Scientist: A methionine near the end of a helix sits beside an exposed strand edge on our target, the signal recognition particle 9 kDa protein from Eurotatoria.

The target sequence: MYINSWEEFAKQAERLYLNDPMRCRLCIKYRNELLILRLTDDRTCLQYKTKYAQDIKKAEKFMSQLMRHMASKEL

The starting minibinder, 78 residues long: SKQRFPVLILYVDKDGDIVIDFSASLSPEEGVEKTNEVVRELLEEDEIGEDTPLIYIIAKSKGGEFEPTIYVMNAKDQ

Predicted complex (target, then binder):
Amino acid sequence: MYINSWEEFAKQAERLYLNDPMRCRLCIKYRNELLILRLTDDRTCLQYKTKYAQDIKKAEKFMSQLMRHMASKEL
Amino acid sequence: SKQRFPVLILYVDKDGDIVIDFSASLSPEEGVEKTNEVVRELLEEDEIGEDTPLIYIIAKSKGGEFEPTIYVMNAKDQ
């Protein structure tokens, strides 16, 4: 499902991830200044794309936080 | 298991786009299985070819400890 709003995508993606972190895969594609994000748990697939630097900056923060959690020990 | 083991696959798809696929597993063995599943799905979806090079990062057990390993392989070789 493509979500056009960054804020809505980030909200739904966070909910999806926290529901079952171990089922989630984060796919990142960057092409000709277009950023495409996909987060899926093999049931729900959330996607977002943007070419705007402001949105890319927000997405990079989100991606960094998510990848850090995926690679770390659960508290 | 309580510890997470990162699974990262880096590749260039058929359109020439650089793709990062990032997830976690509960064991190194499960991590290997996840990479095989991801590659199989990518082949079935025609996102990569059998000769597409991939870079893998997987934790690997050695003497009771986990050691990350980086692979550069073609999809058909795994």

How do they meet?

Colleague: That methionine, target M70, touches binder R4, F22 and A24. The binder's second strand pairs with the target's strand edge, while its acidic side chains meet target R25, K29 and R31. Every structure and outcome here is computed, with nothing measured in a lab.

Scientist: What does the first round, K2R/I20V, do?

Colleague: Binder K2, in a loop, grazes target K73 and E74, and I20 pairs with and rests against target I28. The calculation is indifferent, so the baseline stays. V20 loses the packing but keeps the backbone hydrogen bond, which may be what matters here.

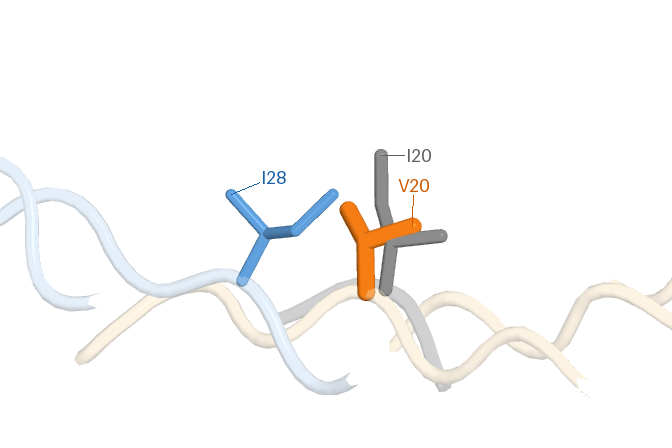
I20V beside target I28, with the old side chain gray, the new one orange and target residues blue. Throughout, dashed lines are the polar contacts of just the one model drawn; the description keeps to bonds found in a majority of the models.

Scientist: And R4Y?

Colleague: Loop residue R4 touches target M22 and M70, hydrogen-bonds to H69 and forms a salt bridge with E74. Predicted binding is about the same, and R4 stays. Tyrosine lies against target P21, M22 and M70 and makes a backbone hydrogen bond with M70, perhaps an even trade.

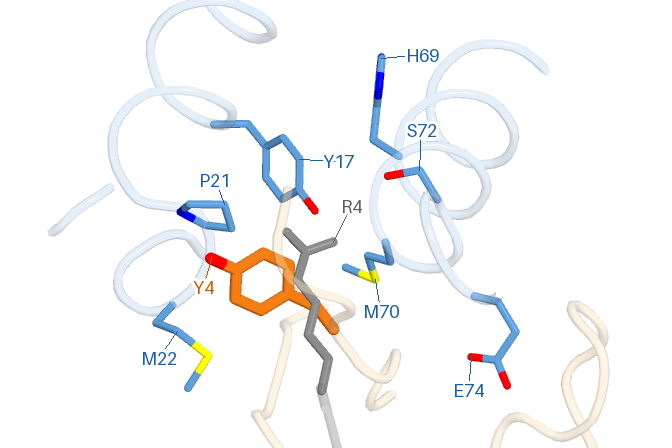
R4Y among target P21, M22, H69, M70 and E74.

Scientist: What about A24W, on the second strand?

Colleague: A24 nestles against target M22 and M70. The substitution is disfavored by the calculation. No reliable bound arrangement emerges, so crowding by the large ring is only an inference.

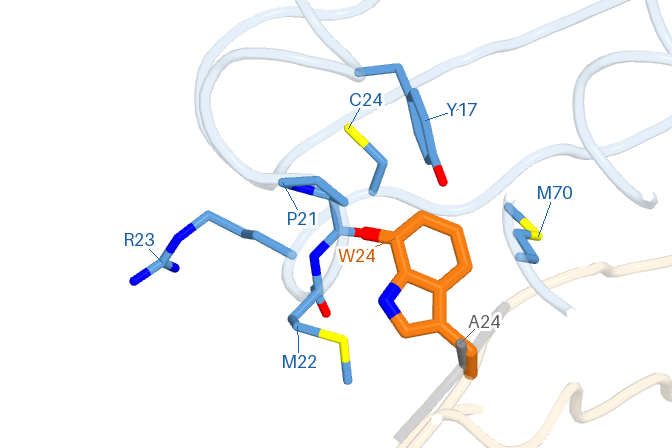
A24W near target M22 and M70.

Scientist: How does V19F fare?

Colleague: V19, on the same strand, leans on target K29. The variant is predicted to bind more weakly. Phenylalanine still touches that lysine, but binder D13 loses its salt bridge to it, suggesting that the ring disturbs the charge pair.

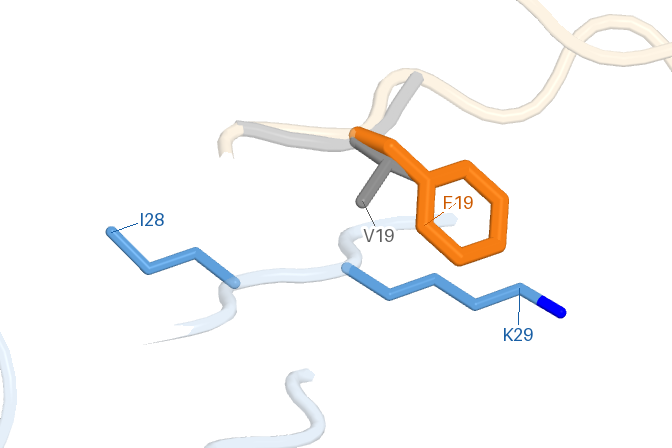
V19F beside target I28 and K29.

Scientist: And R4H/S25M together?

Colleague: R4 has its polar links to target H69 and E74, while S25 only brushes target M22. The pair is predicted to diminish binding sharply. There is no trustworthy complex to inspect, and neither substitution can be blamed alone.

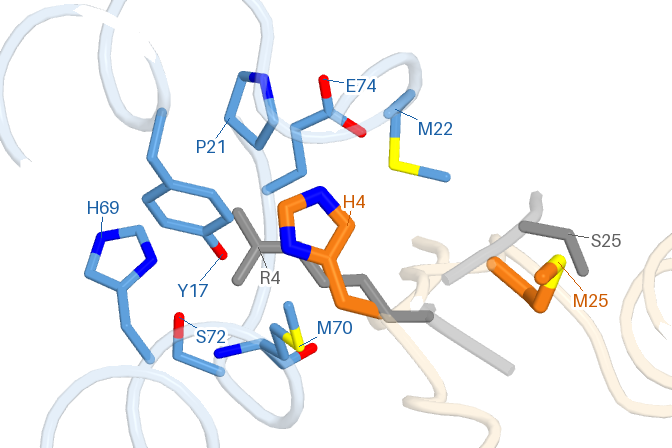
R4H/S25M with target M22, H69, M70 and E74.

Scientist: What happens with I18R?

Colleague: I18, on the second strand, lightly touches target I28, K29 and Y30. This is predicted to boost binding and becomes the baseline. R18 lies against target Y30 and forms a backbone hydrogen bond with it, probably extending the strand pairing while its long side chain covers the aromatic ring.

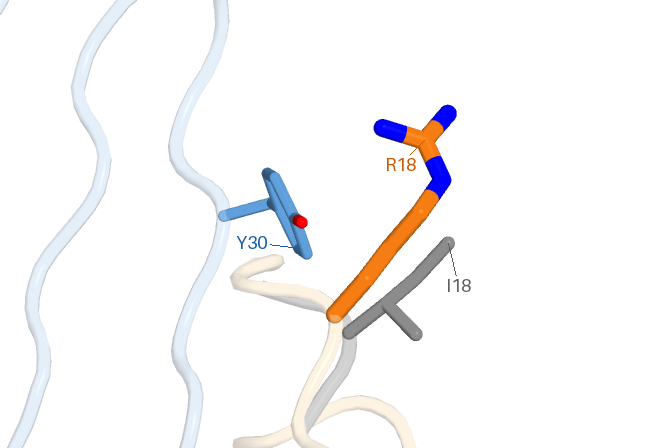
I18R beside target Y30.

Scientist: And F22I?

Colleague: F22 pairs with the backbone of target L26 and contacts M67 and M70. The prediction hardly moves, so F22 remains. Isoleucine keeps the pairing and touches target L26, M63, M67 and M70, so an aromatic ring seems unnecessary in this greasy patch.

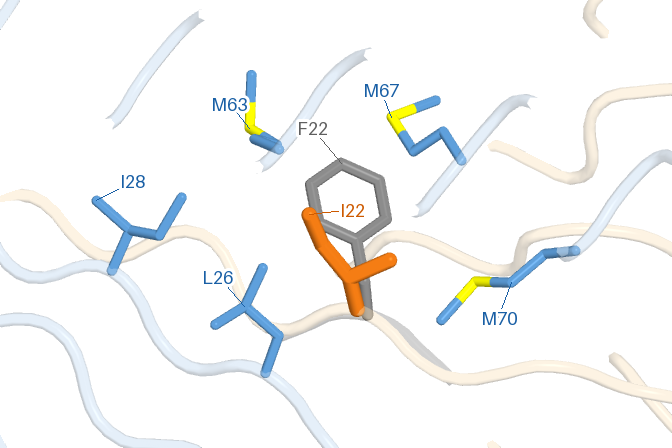
F22I among target L26, M63, M67 and M70.

Scientist: What does P6V do on the first strand?

Colleague: P6 rests on target A71. Valine is favored by the calculation and carried forward. It reaches target M67 and M70 as well, while binder Q3 and R4 gain hydrogen bonds to target A71 and S72, respectively. Valine suits a strand better than proline, so both backbone shape and added hydrophobic contact may contribute.

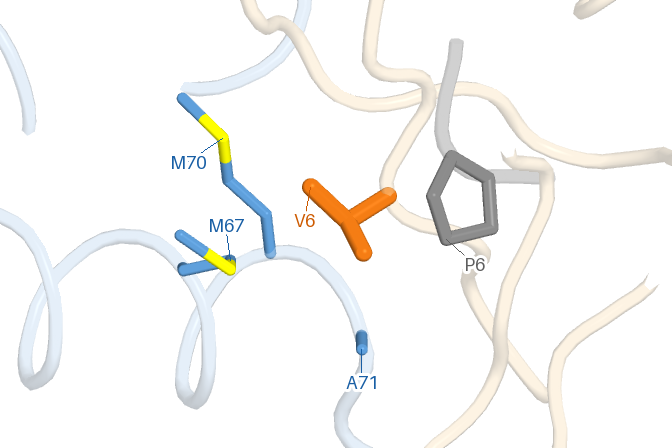
P6V against target M67, M70 and A71.

Scientist: How about F22I/S61L?

Colleague: In this baseline, F22 contacts target L26, I28, M63, L66, M67 and M70. S61, on the third strand, touches target A71 and shares a backbone hydrogen bond with it. The double variant is predicted to bind more tightly, and both substitutions are kept. I22 retains most of those neighbors, and L61 gives up the hydrogen bond but lies against target R68 and A71. Leucine's larger nonpolar surface may be responsible, but F22I alone was neutral on a different baseline, so the credit stays shared.

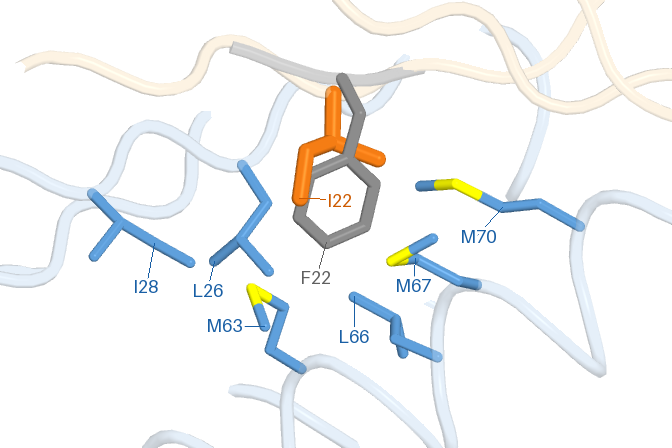
F22I with target L26, I28, M63, L66, M67 and M70.

Scientist: What of E41Q, in the binder's helix?

Colleague: E41 forms a salt bridge with target R25. Predicted binding holds level, and the baseline stands. Glutamine hardly reaches that arginine, but binder D21 also pairs with it and may suffice.

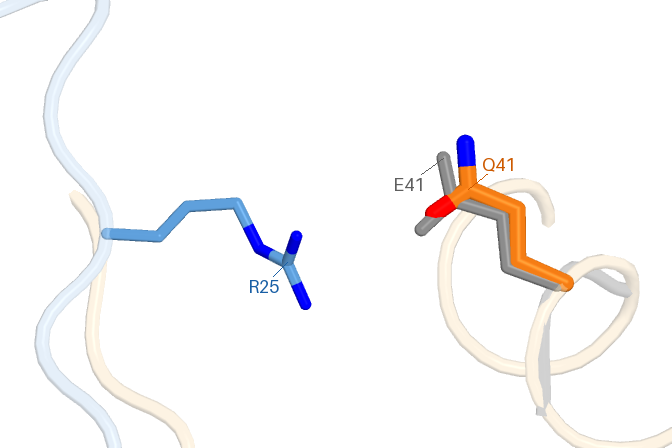
E41Q beside target R25.

Scientist: And F5L?

Colleague: F5, on the first strand, just skims target M70 and A71. Leucine is predicted to diminish binding. It has no stable contact with the target, and binder I22 loses touch with target M70, although binder R4 and D21 gain contacts. The ring may help position the binder's sheet, but the contacts don't settle that.

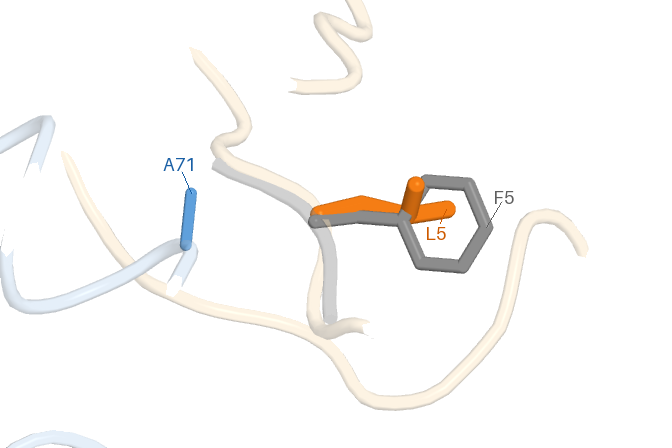
F5L near target A71.

Scientist: What does the round with F5W/I22M show?

Colleague: F5 has those same faint contacts, and I22 sits against target L26, M63, M67 and M70. The calculation has no clear preference, so neither substitution is kept. W5 skims the target as F5 does, and binder M22 keeps the strand pairing but loses target M63. An aromatic at 5 and a hydrophobic chain at 22 may be enough, though opposing effects could cancel.

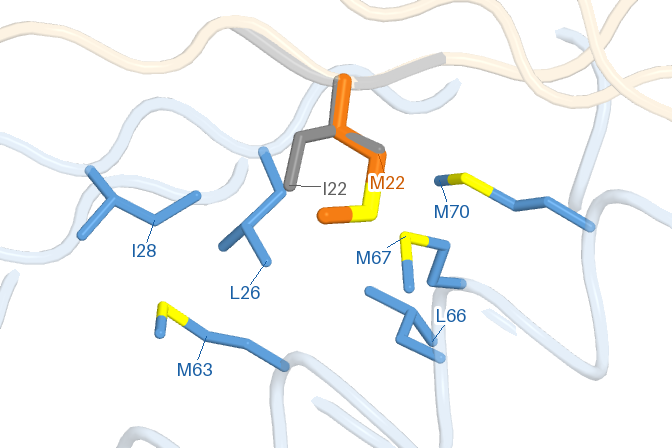
I22M among target L26, M63, M67 and M70.

Scientist: And F66L, on the fourth strand?

Colleague: F66 lies over target M67 and R68. Predicted binding is essentially unchanged, and F66 stays. Leucine only grazes target M67 and A71, while binder L61 picks up target S72, possibly compensating.

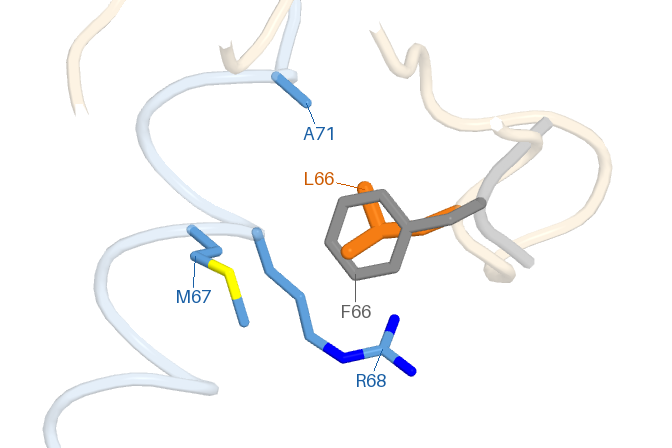
F66L near target M67, R68 and A71.

Scientist: How does S23L do?

Colleague: S23, on the second strand, makes glancing contact with target C24, R25 and M70. The substitution is favored by the calculation and joins the baseline. Leucine itself scarcely meets the target, though binder D21 gains contact with target C27. The contacts explain little; perhaps leucine steadies the strand.

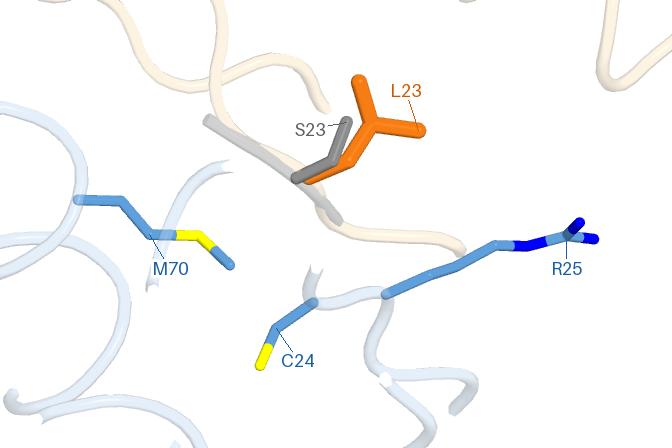
S23L near target C24, R25 and M70.

Scientist: What about R4L?

Colleague: R4 now hydrogen-bonds to the backbone of target H69, M70 and S72, and keeps its salt bridge with E74. With leucine, the design is predicted to bind more weakly. L4 touches target M22, K73 and L75 without those polar bonds, and binder L61 loses target R68. Since tyrosine was tolerated earlier with a backbone hydrogen bond, anchoring the helix end probably matters more than charge.

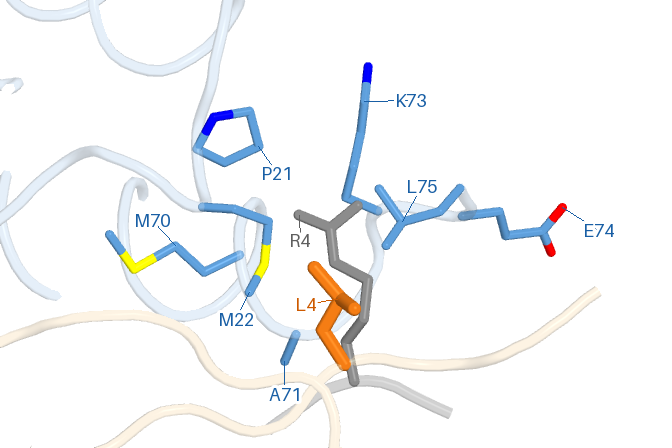
R4L among target M22, M70, K73, E74 and L75.

Scientist: And L26A?

Colleague: Binder L26, in a loop, rests against target M22. The two designs come out about even, so the baseline is retained. Alanine only brushes that methionine, and binder R4 loses its packing against target E74, suggesting that neither contact is decisive.

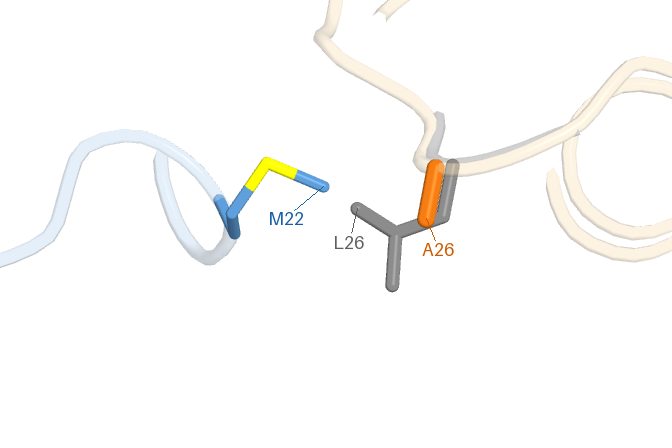
L26A beside target M22.

Scientist: Which design ranks highest overall?

Colleague: The one carrying P6V/I18R/F22I/S23L/S61L, which the calculation favors far above the start.

Its sequence: SKQRFVVLILYVDKDGDRVIDILASLSPEEGVEKTNEVVRELLEEDEIGEDTPLIYIIAKLKGGEFEPTIYVMNAKDQ

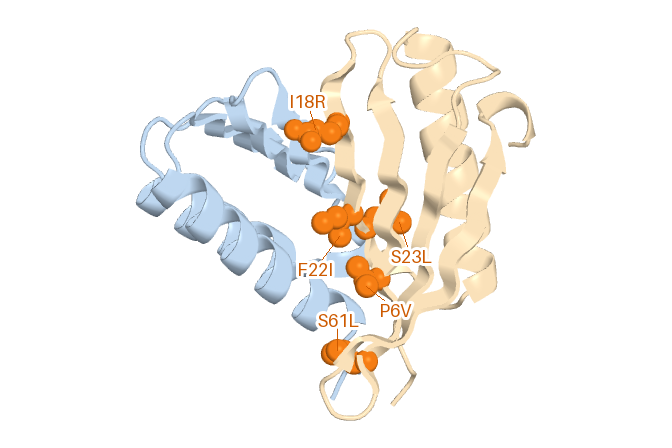
The whole final complex, with the target pale blue, the binder pale orange and side chains that differ from the start as orange spheres.

Scientist: So what does this target want from a binder?

Colleague: The predictions favor a strand paired with target L26, I28 and Y30 through binder positions 22, 20 and 18, with arginine preferred to isoleucine at 18. They favor hydrophobic cover for the target helix from M63 to A71: valine at 6, isoleucine or a similar nonpolar side chain at 22, and probably leucine at 61. Binder position 4 appears to need hydrogen bonds to the end of that helix, while an aromatic at 5 and leucine at 23 seem to help indirectly. Acidic side chains face target R25, K29 and R31, though the charge on binder E41 looks dispensable.

On the binder, the predictions argue against bulky rings at 19 and 24, leucine at 4 or 5, and the R4H/S25M combination.